# Nanobody variants against the C2 domain of human synaptotagmin-16

Target, the synaptotagmin-16 C2 domain: KCGDLDVIFEYRAASQKLTVTIVRAQGLPDKDRSGVNSWQVHVVLLPGKKHRGRTNIQRGPNPVFREKVTFAKLEPRDVAACAVRFRLYAARKMTRERMMGEKLFYLSHLHPEGEMKVTL

Starting nanobody, numbered sequentially along the chain: EVQLVESGGGLVQPGGSLTLSCAASGFPIRRVNMAWYRQAPGKKRELVAGINDDGHTKYMDSVKGRFTISRDNAKNSVYLQMNSLRAEDTAVYYCATLISPDGSDDYSGDYVSLWGQGTLVTVSS

Predicted structure:
């Protein structure tokens, strides 16, 4: 556990698209303790790994992304058999990015709601 | 409408047999792993048997040779054939779907996407 991610899921059956909005992350390790102050979120639709996206890099202990990742050609009947995998990465100038946390959200649990929290 | 519904539970004598069925509705099971878990009163829910999308199976040690898990993707259903039943098999049996983060056959309860409501199996003379 390294923090919380605020997200919005929107599924549009007519267009067969799932849109995941990455709003912000909160409660991330302080740069004085972690040495890191730059963050990026990777999003993958499972099963399979063809559908993926990532945010721009954002700075701070509470980075604000406000970015959308859209997964197309997702038939309504297949939605409940899918999950969205979130990974939070620490971005570094001179070294490889470092994965800080991971969480799956199962679309069988999806409600047509607003902003929700995913704990990494 | 998205659900797993178990059936086939009941009262049976030691040494008897039962077939449990699990019908999935609202989604196809063909790309996910399926499993049966059970929970006896006062105990933790435990894996009984799992079957991956390719048909490879896994069983807890105490049921090997007695229980058989199978799937029928055309009927969107999973089955558990239970033979040589014993008193310790008494439990509520739950059907589950699983999606692991790396696509492995990890049957940890943490990767369960959907649980059924359960069906009671009682083994008693």

All structures and binding outcomes here were predicted by computation, and none was measured.

## 1. Tyrosine 111 to aspartate

Changing tyrosine 111 to aspartate in the nanobody's CDR3 reduced predicted binding, so the starting design was kept. An aromatic ring gave way to a short, charged side chain, but neither design could be placed reliably on the target, and no particular contact could be blamed.

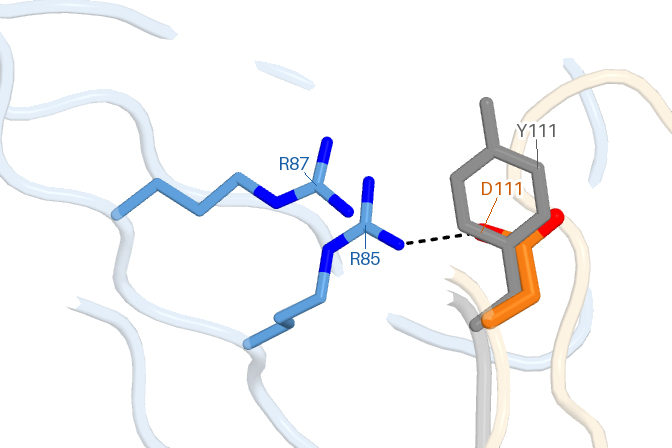
Tyrosine 111 (gray) to aspartate (orange), with the old binder laid onto the new pose and target Arg85 and Arg87 in blue. Each close-up shows one of several predicted models, with close polar atoms joined by dashes; the text goes by what most predictions agree on, which may be fewer bonds.

## 2. Glycine 26 to arginine

With glycine 26 to arginine in CDR1, the modelled interaction became much stronger, and this mutant became the best design so far. The nanobody now had a well-defined pose, although Arg26 only grazed target Arg77. So slight a contact did not explain so large a gain.

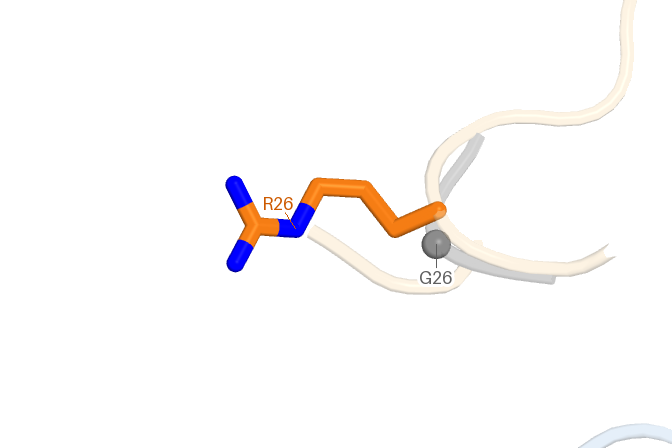
Glycine 26 to arginine, with no target residue near enough to draw.

## 3. Arginine 31 to lysine

Arginine 31 to lysine, also in CDR1, left predicted binding essentially unchanged and was not carried forward. Arg31 had rested against Pro47 in a target loop, whereas lysine only brushed it. Another long, positively charged side chain was apparently an adequate substitute, even with the lighter contact.

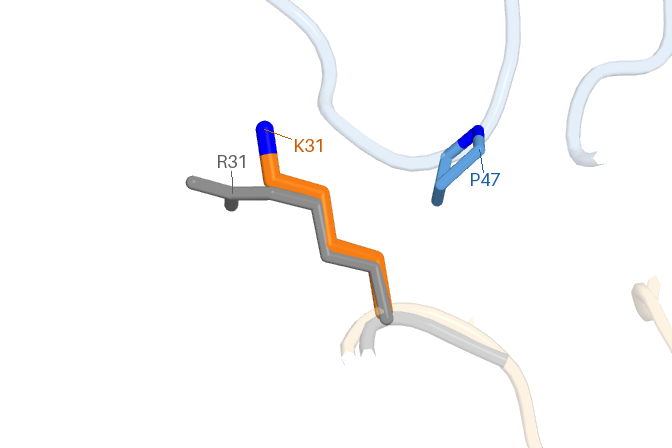
Arginine 31 to lysine, shown with target Pro47.

## 4. Serine 113 to isoleucine

The CDR3 mutant serine 113 to isoleucine came out far behind in the prediction and was dropped. Ser113 had lain against target Tyr106, with backbone hydrogen bonds to Ser108 and His109 and a further hydrogen bond to Ser108. The mutant had no dependable pose. Isoleucine lacks a hydroxyl and was probably too bulky for this polar spot.

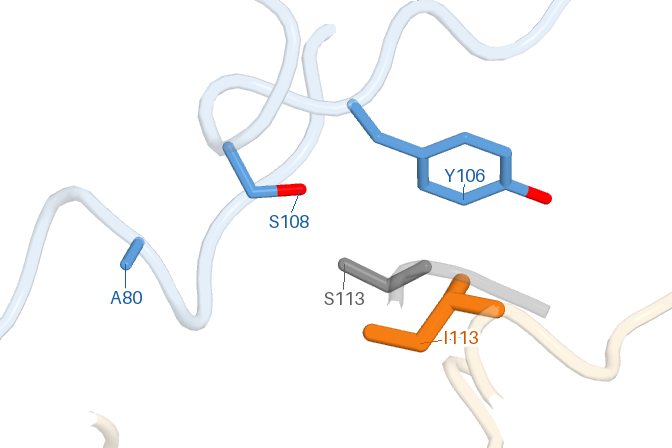
Serine 113 to isoleucine, shown with target Ala80, Tyr106 and Ser108.

## 5. Aspartate 110 to glutamate

Predicted binding improved with aspartate 110 to glutamate in CDR3, and the substitution joined Arg26 in the best design so far. Glutamate kept the negative charge and added a methylene group of reach. Both residues made only glancing contact with target Tyr106, however, leaving the gain unexplained.

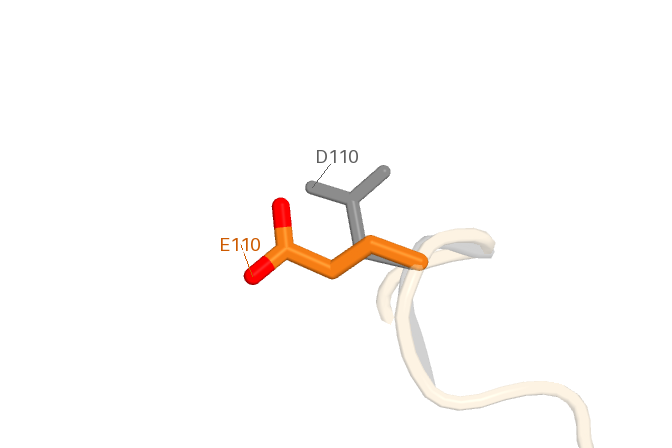
Aspartate 110 to glutamate, with no target residue within drawing distance.

## 6. Serine 100 to glycine

Serine 100 to glycine in CDR3 made the modelled interaction much weaker, so serine stayed. It had only skimmed Leu46 and Leu104 on the target's strands, yet without it the nanobody's placement became uncertain. Glycine gives the backbone more freedom, which may have unsettled the loop's shape.

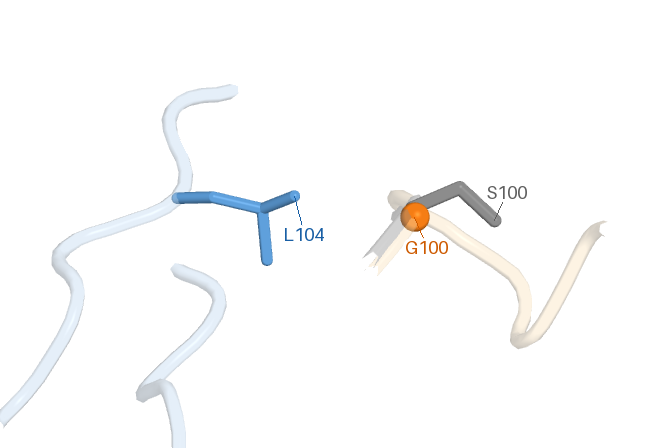
Serine 100 to glycine, shown with target Leu104.

## 7. Arginine 31 to leucine

Changing arginine 31 to leucine sharply reduced predicted binding, and arginine was retained. Leucine sat against target Asp78 and Ala81 instead of Pro47, while nanobody Pro101 lost its contact with target Glu102. Since lysine had been tolerated, the position seemed to need length, positive charge or both, which a shorter, branched hydrocarbon could not supply.

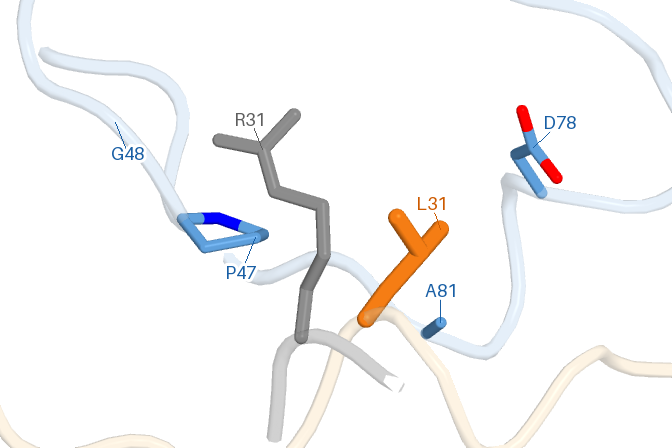
Arginine 31 to leucine, shown with target Pro47, Gly48, Asp78 and Ala81.

## 8. Valine 112 to isoleucine

Valine 112 to isoleucine in CDR3 fell far behind the best design so far in the prediction and was set aside. Val112 had made only marginal contact with target Tyr106, and the mutant could not be positioned with confidence. The contacts did not show why one extra methylene group cost so much.

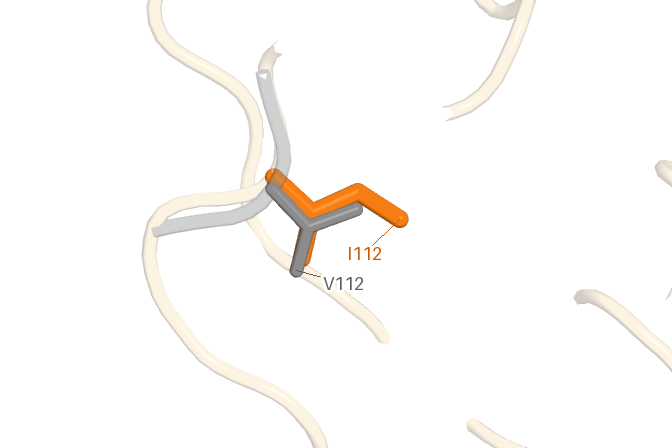
Valine 112 to isoleucine, with no target residue close enough to appear.

## 9. Glutamate 110 to leucine

The modelled interaction weakened greatly with glutamate 110 to leucine, so Glu110 remained. Its contact with target Tyr106 had been faint, but the leucine mutant lacked a reliable pose altogether. Both aspartate and glutamate had supported one, suggesting that an acidic or at least polar residue suited this part of CDR3.

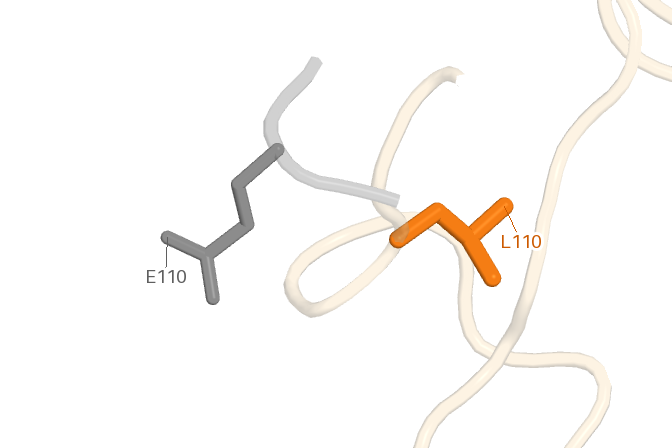
Glutamate 110 to leucine, with the mutant laid onto the earlier design's pose and no target residue near enough to draw.

## 10. Proline 28 to arginine

Proline 28 to arginine in CDR1 came out ahead in the prediction and was carried forward with Arg26 and Glu110. Proline had simply leaned on Arg77 in a target helix. Arginine kept that contact, added a hydrogen bond between the two backbones, and formed salt bridges with target Glu75 and Asp78.

Unlike proline, arginine has a backbone NH to donate, and the new polar interactions probably outweighed the repulsion from nearby Arg77. Elsewhere, nanobody Leu114 gained a contact with target Ser108, while nanobody Pro101 lost its contact with target Glu102.

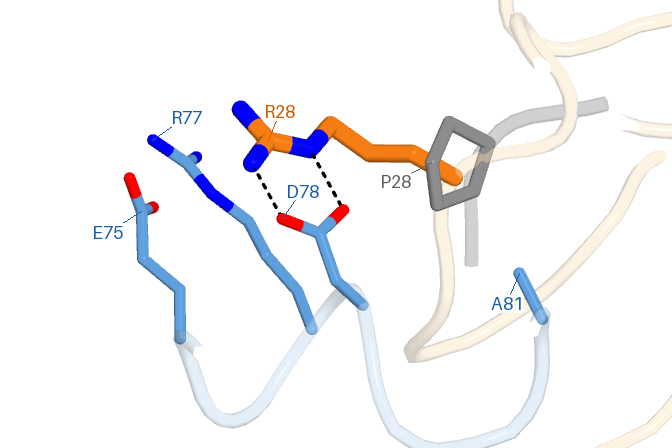
Proline 28 to arginine, shown with target Glu75, Arg77, Asp78 and Ala81.

## 11. Serine 113 to glutamate

Serine 113 to glutamate greatly reduced predicted binding and was not kept. Glutamate still lay against target Tyr106 and hydrogen-bonded to Ser108 and His109, but it now pressed on Ser108 and lost the backbone hydrogen bond to it. Together with the isoleucine result, this suggested a site with little room for anything larger than serine.

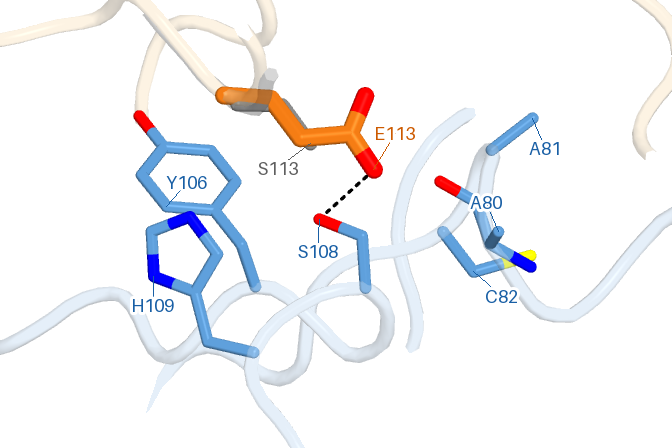
Serine 113 to glutamate, with target residues including Tyr106, Ser108 and His109.

## 12. Phenylalanine 27 to glutamate

With phenylalanine 27 to glutamate in CDR1, the modelled interaction became far weaker, and the mutant was discarded. The ring had covered Ala80 and Ala81 in a target loop, whereas glutamate reached only Ala80. A carboxylate was probably a poor partner for these methyl groups, and a new backbone hydrogen bond from nanobody Arg26 to target Arg77 did not compensate.

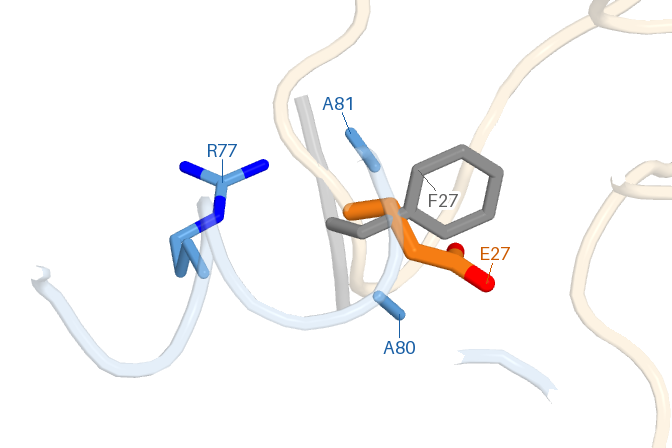
Phenylalanine 27 to glutamate, shown with target Arg77, Ala80 and Ala81.

## 13. Valine 32 to proline

The CDR1 mutant valine 32 to proline finished far behind in the prediction, so valine stayed. Val32 had nestled against target Ala81, and with proline no trustworthy pose emerged. Proline restricts the backbone and removes its NH, so it may have distorted the loop as well as disturbing that hydrophobic contact.

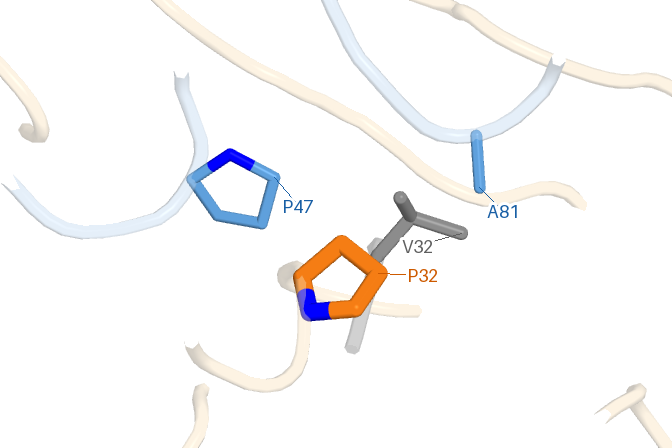
Valine 32 to proline, shown with target Pro47 and Ala81.

## 14. Isoleucine 99 to histidine

Predicted binding dropped steeply with isoleucine 99 to histidine in CDR3, and isoleucine was retained. Ile99 had fitted among target Leu46, Cys82, Ala83 and Tyr106, with a backbone hydrogen bond to Tyr106. The mutant's pose was uncertain. A flat, polar imidazole probably matched this largely hydrophobic patch poorly.

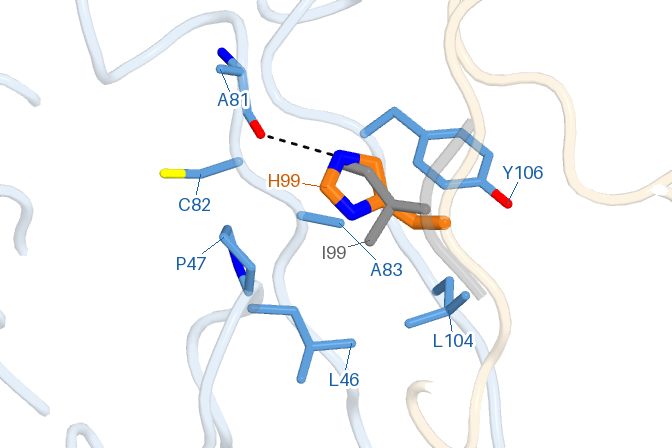
Isoleucine 99 to histidine, with target residues including Leu46, Cys82, Ala83 and Tyr106.

## 15. Phenylalanine 27 to glutamine

Phenylalanine 27 to glutamine weakened the modelled interaction and was not adopted. Like glutamate, glutamine kept the contact with target Ala80 and lost Ala81, although its penalty was smaller. The comparison suggested that losing the aromatic ring was costly in itself and that a negative charge added to the cost.

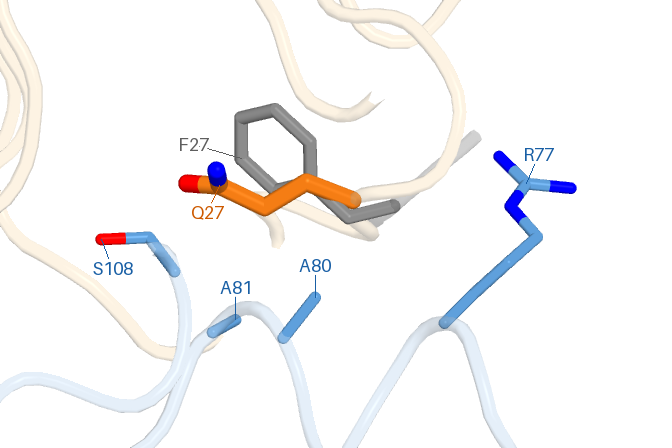
Phenylalanine 27 to glutamine, shown with target Arg77, Ala80, Ala81 and Ser108.

## 16. Tyrosine 111 to isoleucine

Tyrosine 111 to isoleucine strongly reduced predicted binding, leaving the best design so far in place. Tyr111 had made a backbone hydrogen bond to target Tyr106, and the mutant could not be placed reliably. A backbone contact alone did not explain the side-chain preference, but since aspartate had also fallen behind, tyrosine may have helped to shape CDR3.

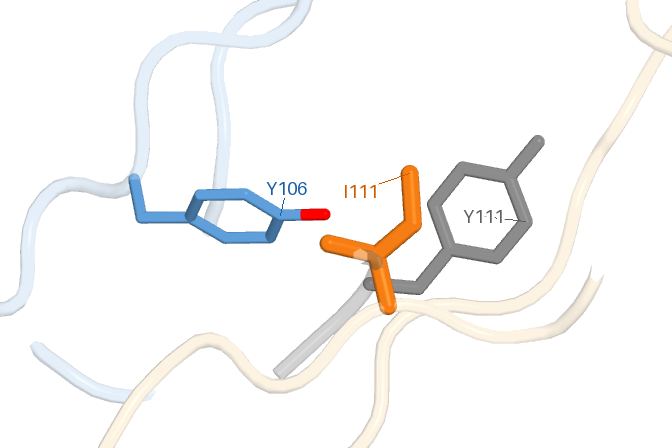
Tyrosine 111 to isoleucine, with the mutant laid onto the earlier design's pose and target Tyr106 drawn.

## The final design

The best design overall combined glycine 26 to arginine, proline 28 to arginine and aspartate 110 to glutamate. It came out far ahead of the start in the prediction and had a confidently modelled interface.

Final sequence: EVQLVESGGGLVQPGGSLTLSCAASRFRIRRVNMAWYRQAPGKKRELVAGINDDGHTKYMDSVKGRFTISRDNAKNSVYLQMNSLRAEDTAVYYCATLISPDGSDDYSGEYVSLWGQGTLVTVSS

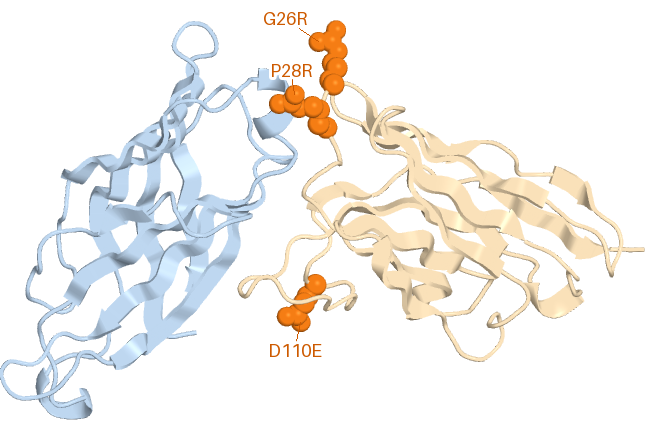
The whole final complex, with the target pale blue, the binder pale orange and the side chains that differ from the start as orange spheres.

## What this target wants from a binder

In CDR1, the predictions favored arginine at 28 to pair with target Glu75 and Asp78, hydrophobic Phe27 and Val32 over the target's Ala80–Ala81 patch, and a long, basic residue at 31 beside target Pro47. In CDR3, they favored aliphatic Ile99 in the patch around target Leu46 and Tyr106, and small, hydrogen-bonding Ser113 against target Ser108 and His109. Nanobody Val2, Pro101 and Leu114 also contacted the target but were never varied.

Several preferred nanobody residues made little side-chain contact: Arg26, Ser100, Tyr111, Val112 and an acid at 110, ideally glutamate. The predictions argued against polar replacements at 27 and 99, larger side chains at 113, leucine at 31 or 110, and substitutions likely to disturb the loops, such as proline at 32 or glycine at 100.